Engineer: The target is a Coat F domain-containing protein from Brevibacillus, possibly just one domain of it: MTQLNSEYLMELYKKITEIHAASLQLSAQQPQTELITVIDHLSRVAGFLVDLRLQELESGSIASVNPTGYLDSKIGIANTVMKRYQENVLSY

The starting design is a 68-residue minibinder: HWRDRLSPEQRARIKDYVRADTQPGLSAAQLAEALSDPAALEAYARKRLRRKGYSEEQVEGYVAILRE

Predicted structure:
Amino acid sequence: MTQLNSEYLMELYKKITEIHAASLQLSAQQPQTELITVIDHLSRVAGFLVDLRLQELESGSIASVNPTGYLDSKIGIANTVMKRYQENVLSY
Amino acid sequence: HWRDRLSPEQRARIKDYVRADTQPGLSAAQLAEALSDPAALEAYARKRLRRKGYSEEQVEGYVAILRE
């Protein structure tokens, strides 16, 4: 079983960052779709959670100001956009 | 440069991302400094982007967009 150590978490953060960067760049040739927006904001949430855990491992505490505010904001946007997409697909 | 192929909307989205993502990683004192000093914001943005695993070329590209 792989430990959730700093080395593993840094590699995971890099992979999340690559997914997020791709979502930011996909609209270079076309408008960003609702699903790309959801991926963008979920990737920000996932990356931030990994970063918070890395802070705990590195210094024993979380230095970030208002971490729940950041998470609520990004997940709220993802949820709102996903609901809009579902409404469009379901043709209500 | 990859930045040159971005639409104005892409550049604005990246700028907003870099600015917004840098702030939660700061202490209250660092945040106050970054909000009042653009050079401090850029320095903190570089540190955060490096932590995420971006290459130095990518870091400088993102910071250049932030500076716009």
């Amino acid at each position: 079983m792989t430990q959730l150590n700093s080395e593993y978490l840094m590699e995971l953060y890099k992979k999340i960052t690559e997914i997020h960067a791709a979502s930011l760049q996909l609209s270079a040739q076309q408008p960003q779709t609702e699903l790309i927006t959801v991926i963008d904001h979920l990737s920000r949430v996932a990356g931030f959670l990994v970063d918070l855990r890395l802070q705990e491992l590195e210094s024993g505490s979380i230095a970030s100001v208002n971490p729940t505010g950041y998470l609520d904001s990004k997940i709220g946007i993802a949820n709102t956009v996903m609901k809009r997409y579902q409404e469009n697909v379901l043709s209500y | 440069h990859w930045r040159d192929r971005l639409s104005p909307e892409q550049r604005a989205r990246i700028k907003d991302y870099v600015r917004a993502d840098t702030q939660p990683g700061l202490s209250a004192a660092q945040l106050a400094e970054a909000l009042s000093d653009p050079a401090a914001l850029e320095a903190y943005a570089r540190k955060r982007l490096r932590r995420k695993g971006y290459s130095e070329e990518q870091v400088e590209g993102y910071v250049a967009i932030l500076r716009e």

How does it sit?

Analyst: The structures and the effects of each change are all inferred from computation, not measured. Along the binder's first helix, Tyr17 lies against target His20, Leu24 and Arg44, and Pro24 against target Phe48 and Tyr70. From the third helix, Arg48 and Arg51 form salt bridges with target Asp51, Arg51 also reaches target Glu58, and Lys52 rests on target Tyr13 and Thr17.

Engineer: What does P24A do in the first helix?

Analyst: It is predicted to bind more tightly and becomes the baseline. Alanine keeps the backbone hydrogen bond to target Ser64 and the contact with Tyr70, though not Phe48. Binder Ser27 gains a backbone hydrogen bond with target Ala63, so removing proline's rigid ring may let the neighbouring chain settle.

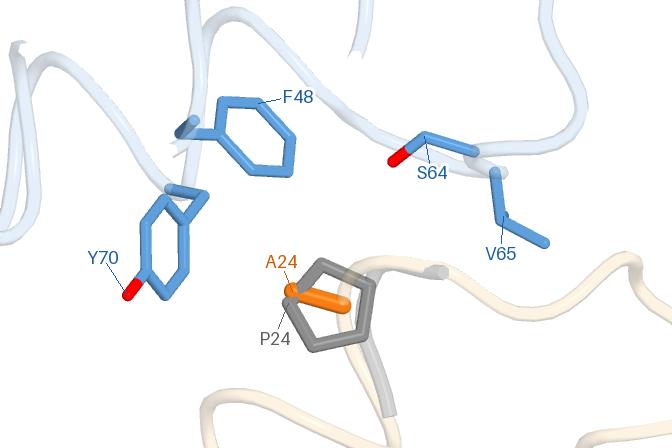
P24A, with the old side chain gray, the new one orange, and target Phe48, Ser64, Val65 and Tyr70 blue. The close-ups each come from a single predicted structure, whose polar contacts are dashed; the description keeps to bonds found in a majority of the models.

Engineer: And K52L, in the third helix?

Analyst: That design is predicted to bind far more weakly, so lysine stays. Lysine both leans on and hydrogen-bonds to target Tyr13 and Thr17, using its backbone for the Thr17 bond. With leucine, the binder cannot be placed reliably, leaving no new contacts to interpret.

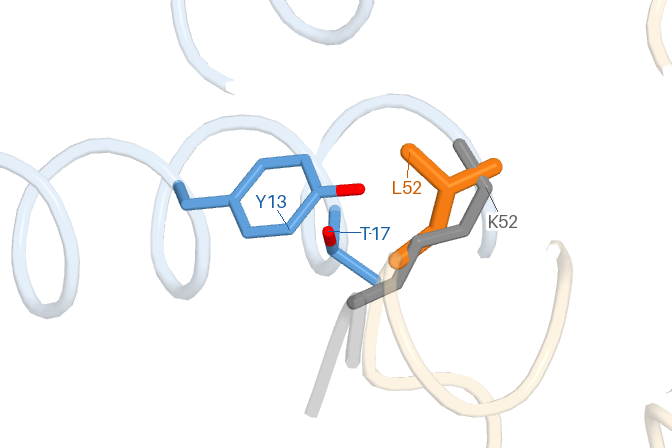
K52L beside target Tyr13 and Thr17.

Engineer: What about K52G?

Analyst: Predicted binding is weaker, though less drastically, and the baseline holds. Glycine preserves the backbone bond to target Thr17 but loses the packing and the bond to Tyr13, suggesting that lysine's long side chain contributes.

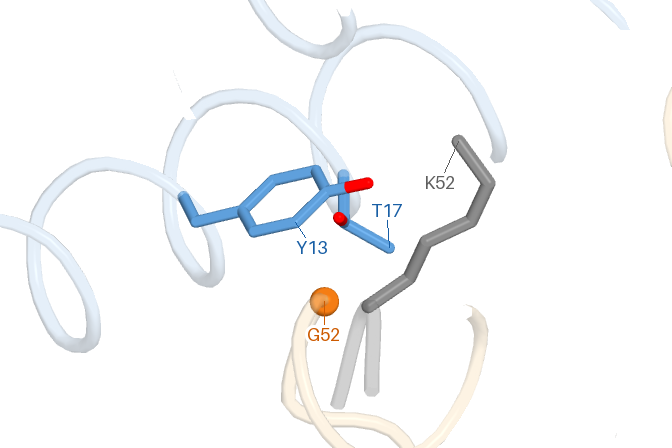
K52G with target Tyr13 and Thr17.

Engineer: Back in the first helix, how does Y17F fare?

Analyst: It is predicted to bind about as tightly and is not carried forward. Phenylalanine covers target His20, Leu24 and Arg44 just as tyrosine does, so the hydroxyl appears dispensable.

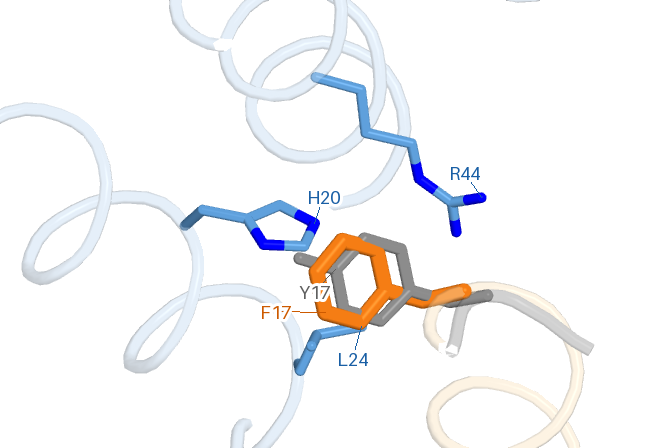
Y17F beside target His20, Leu24 and Arg44.

Engineer: A turn along that helix, what comes of A20F?

Analyst: The design is expected to bind much more weakly, and alanine remains. Alanine only grazes target Tyr70, while the phenylalanine version has no dependable bound arrangement. The contacts don't reveal why.

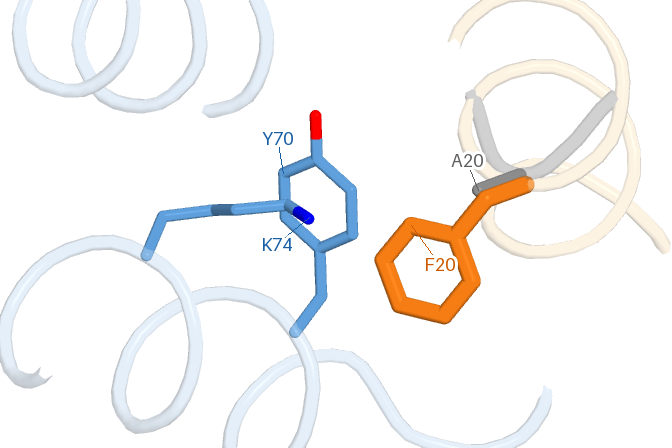
A20F near target Tyr70 and Lys74.

Engineer: What happens with Y17K?

Analyst: Far weaker binding is predicted, so the change is dropped. The ring that lies against target His20, Leu24 and Arg44 is gone, and the binder's position becomes uncertain. Repulsion between lysine and target Arg44 is a plausible cause.

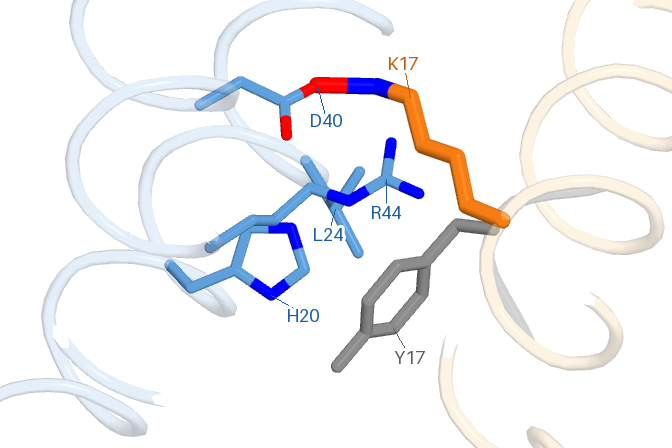
Y17K with target His20, Leu24, Asp40 and Arg44.

Engineer: And the opposite charge, Y17E?

Analyst: Predicted binding is essentially unchanged, and the baseline keeps tyrosine. Glutamate gives up target His20 and Leu24 and sits near the like-charged Asp40, but forms a salt bridge with Arg44. These effects may cancel: the site seems to accept a ring or a negative charge.

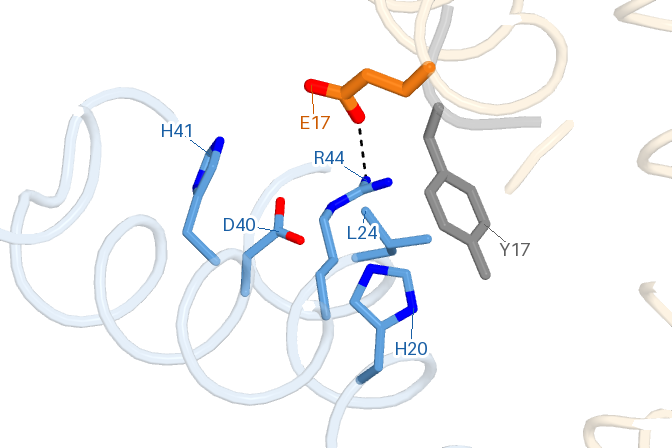
Y17E among target His20, Leu24, Asp40, His41 and Arg44.

Engineer: The next step is Q10V, earlier in that helix.

Analyst: This one is predicted to bind more tightly, and it joins P24A in the baseline. Valine touches target Ala28, as glutamine does in the preceding baseline, and a small nonpolar group may suit that methyl side chain better. Elsewhere, binder Ala28 gains contact with target Val65 while other contacts lapse, so the cause may not be local.

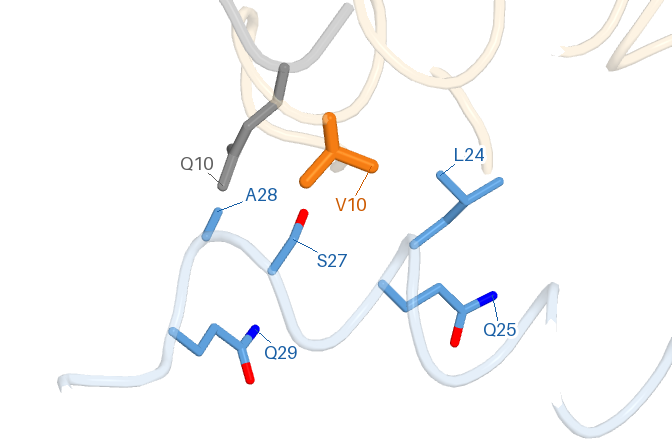
Q10V near target Leu24, Gln25, Ser27, Ala28 and Gln29.

Engineer: What about L26H/L31F, in the loop and the second helix?

Analyst: Together they are predicted to make the design bind more weakly, and neither is kept. The backbone hydrogen bond from binder position 26 shifts from target Val65 to Ala63. Binder Leu31 brushes target Val65, whereas phenylalanine finds no consistent partner. Either change could be responsible.

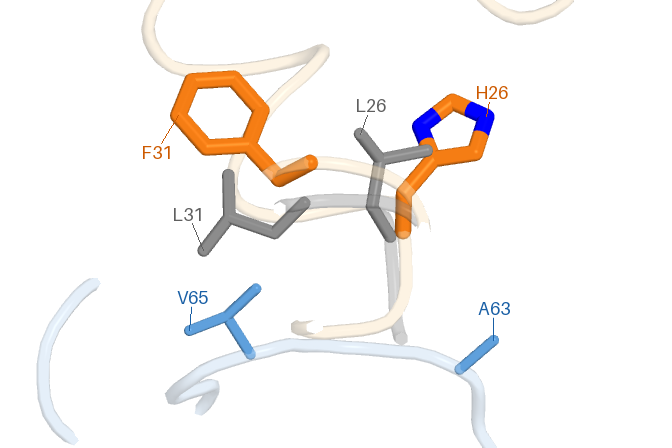
L26H/L31F with target Ala63 and Val65.

Engineer: How does A20W compare?

Analyst: It comes out level in predicted binding, so alanine stays. Both residues only skim target Tyr70. Since tryptophan is tolerated, albeit on a newer baseline, bulk alone is a poor explanation for the phenylalanine result.

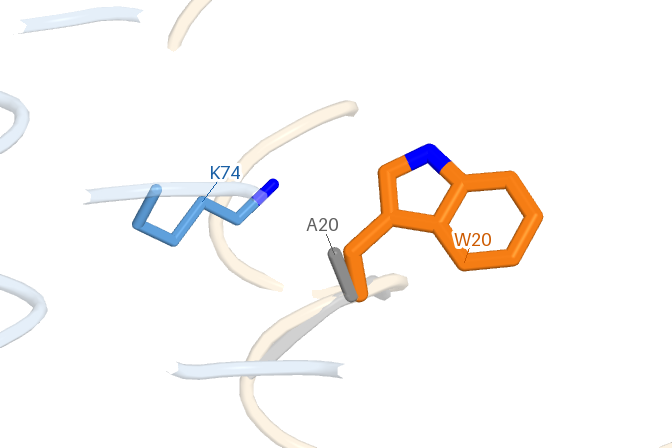
A20W beside target Lys74.

Engineer: What does V10I/R51T do across the first and third helices?

Analyst: The pair is predicted to bind more weakly and is set aside. Isoleucine keeps target Ala28 and adds Ser27. Threonine rests on target Tyr13, giving up arginine's salt bridges to Asp51 and Glu58 and its hydrogen bond to the Asp51 backbone. Lost charge pairing is a likely cause, but this step doesn't isolate it.

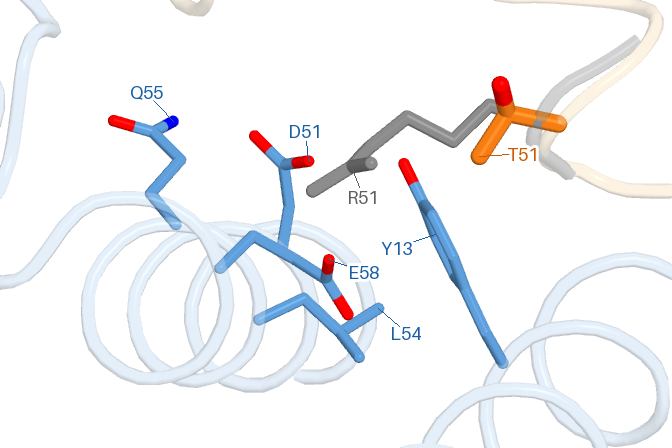
R51T with target Tyr13, Asp51 and Glu58.

Engineer: And A20D/L26Q?

Analyst: Tighter binding is predicted, and both enter the baseline. Where alanine scarcely reaches the target, aspartate forms salt bridges with its Arg44 and Lys74. Glutamine retains leucine's backbone bond to target Val65. Binder Arg13 also gains contact with target Leu24, and binder Val10 moves from target Ala28 to Gln25. Matching the positive patch is an attractive explanation, although neither change appears alone.

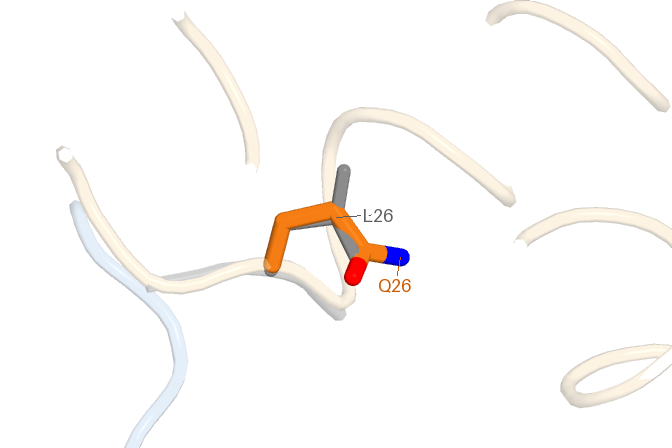
L26Q, with no target residue near enough to be drawn.

Engineer: What follows from R51H?

Analyst: It is predicted to bind far more weakly, so arginine remains. Histidine touches target Met10 and Tyr13 and hydrogen-bonds to Asp51, but the salt bridges to Asp51 and Glu58 disappear. A shorter, mostly neutral side chain probably cannot serve this acidic patch.

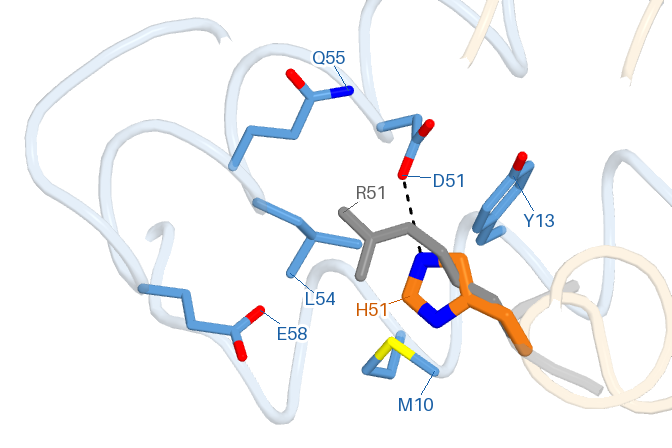
R51H among target Met10, Tyr13, Asp51 and Glu58.

Engineer: And R48F, a turn earlier?

Analyst: Expected binding is much weaker, and the baseline stands. Arginine's salt bridge to target Asp51 gives way to a glancing contact with Tyr13, apparently a poor substitute for charge pairing.

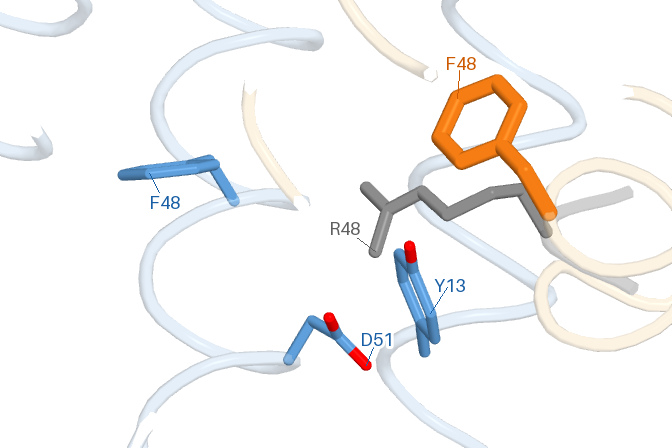
R48F near target Tyr13, Phe48 and Asp51.

Engineer: How does K52L behave on the present baseline?

Analyst: Again it is predicted to bind far more weakly and is discarded. This time leucine sits against target Tyr13 and Thr17, but without lysine's hydrogen bonds. Glycine keeps the backbone bond to Thr17, which may explain its milder penalty.

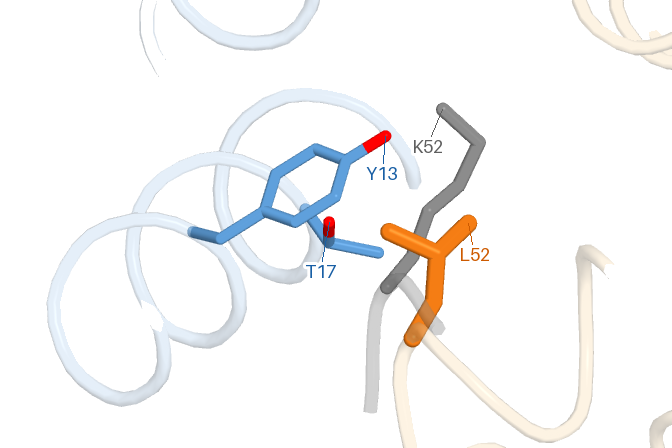
K52L against target Tyr13 and Thr17.

Engineer: What about R13V, in the first helix?

Analyst: That variant is predicted to bind more weakly, so arginine is retained. Arginine lies along target Leu24 and hydrogen-bonds to the backbones of Leu24 and Leu26. Valine only grazes target Leu24, Asp40 and Arg44, and its lack of reach and of side-chain donors probably explains the loss.

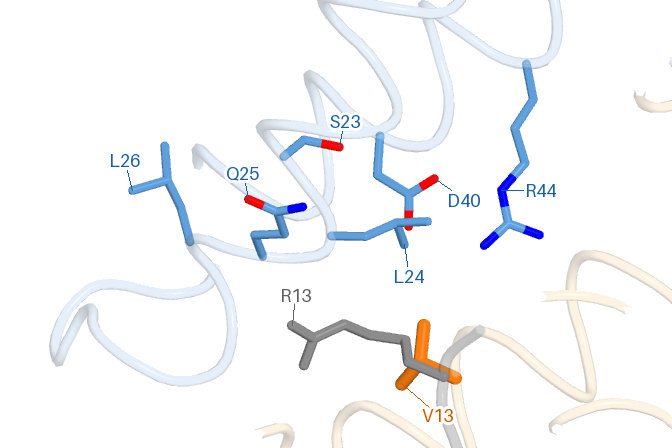
R13V with target Leu24, Leu26, Asp40 and Arg44.

Engineer: Which design ranks highest overall?

Analyst: The one carrying Q10V/A20D/P24A/L26Q, predicted to bind far more tightly than the start, with a confidently modelled interface: HWRDRLSPEVRARIKDYVRDDTQAGQSAAQLAEALSDPAALEAYARKRLRRKGYSEEQVEGYVAILRE

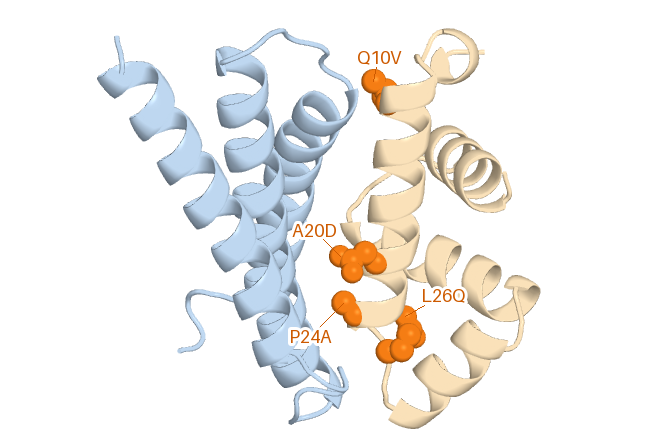
The whole final complex, with the target pale blue, the binder pale orange and the side chains that differ from the start as orange spheres.

Engineer: So what does this target want from a binder?

Analyst: The predictions favor matched charges on both contacting helices. In the third, binder Arg48 and Arg51 serve the acidic patch of target Asp51 and Glu58, while Lys52 supplies packing and hydrogen bonds at target Tyr13 and Thr17. In the first, they favor Arg13 reaching the target backbone, an aromatic ring or glutamate at 17 beside target Arg44, and small nonpolar residues at 10 and 24. Binder Asp20, facing target Arg44 and Lys74, is favored in combination with Gln26, whose backbone pairs with target Val65.

They argue against replacing the binder's Arg13, Arg48, Arg51 or Lys52 with shorter or nonpolar residues, and against lysine at 17, phenylalanine at 20 and the L26H/L31F pair.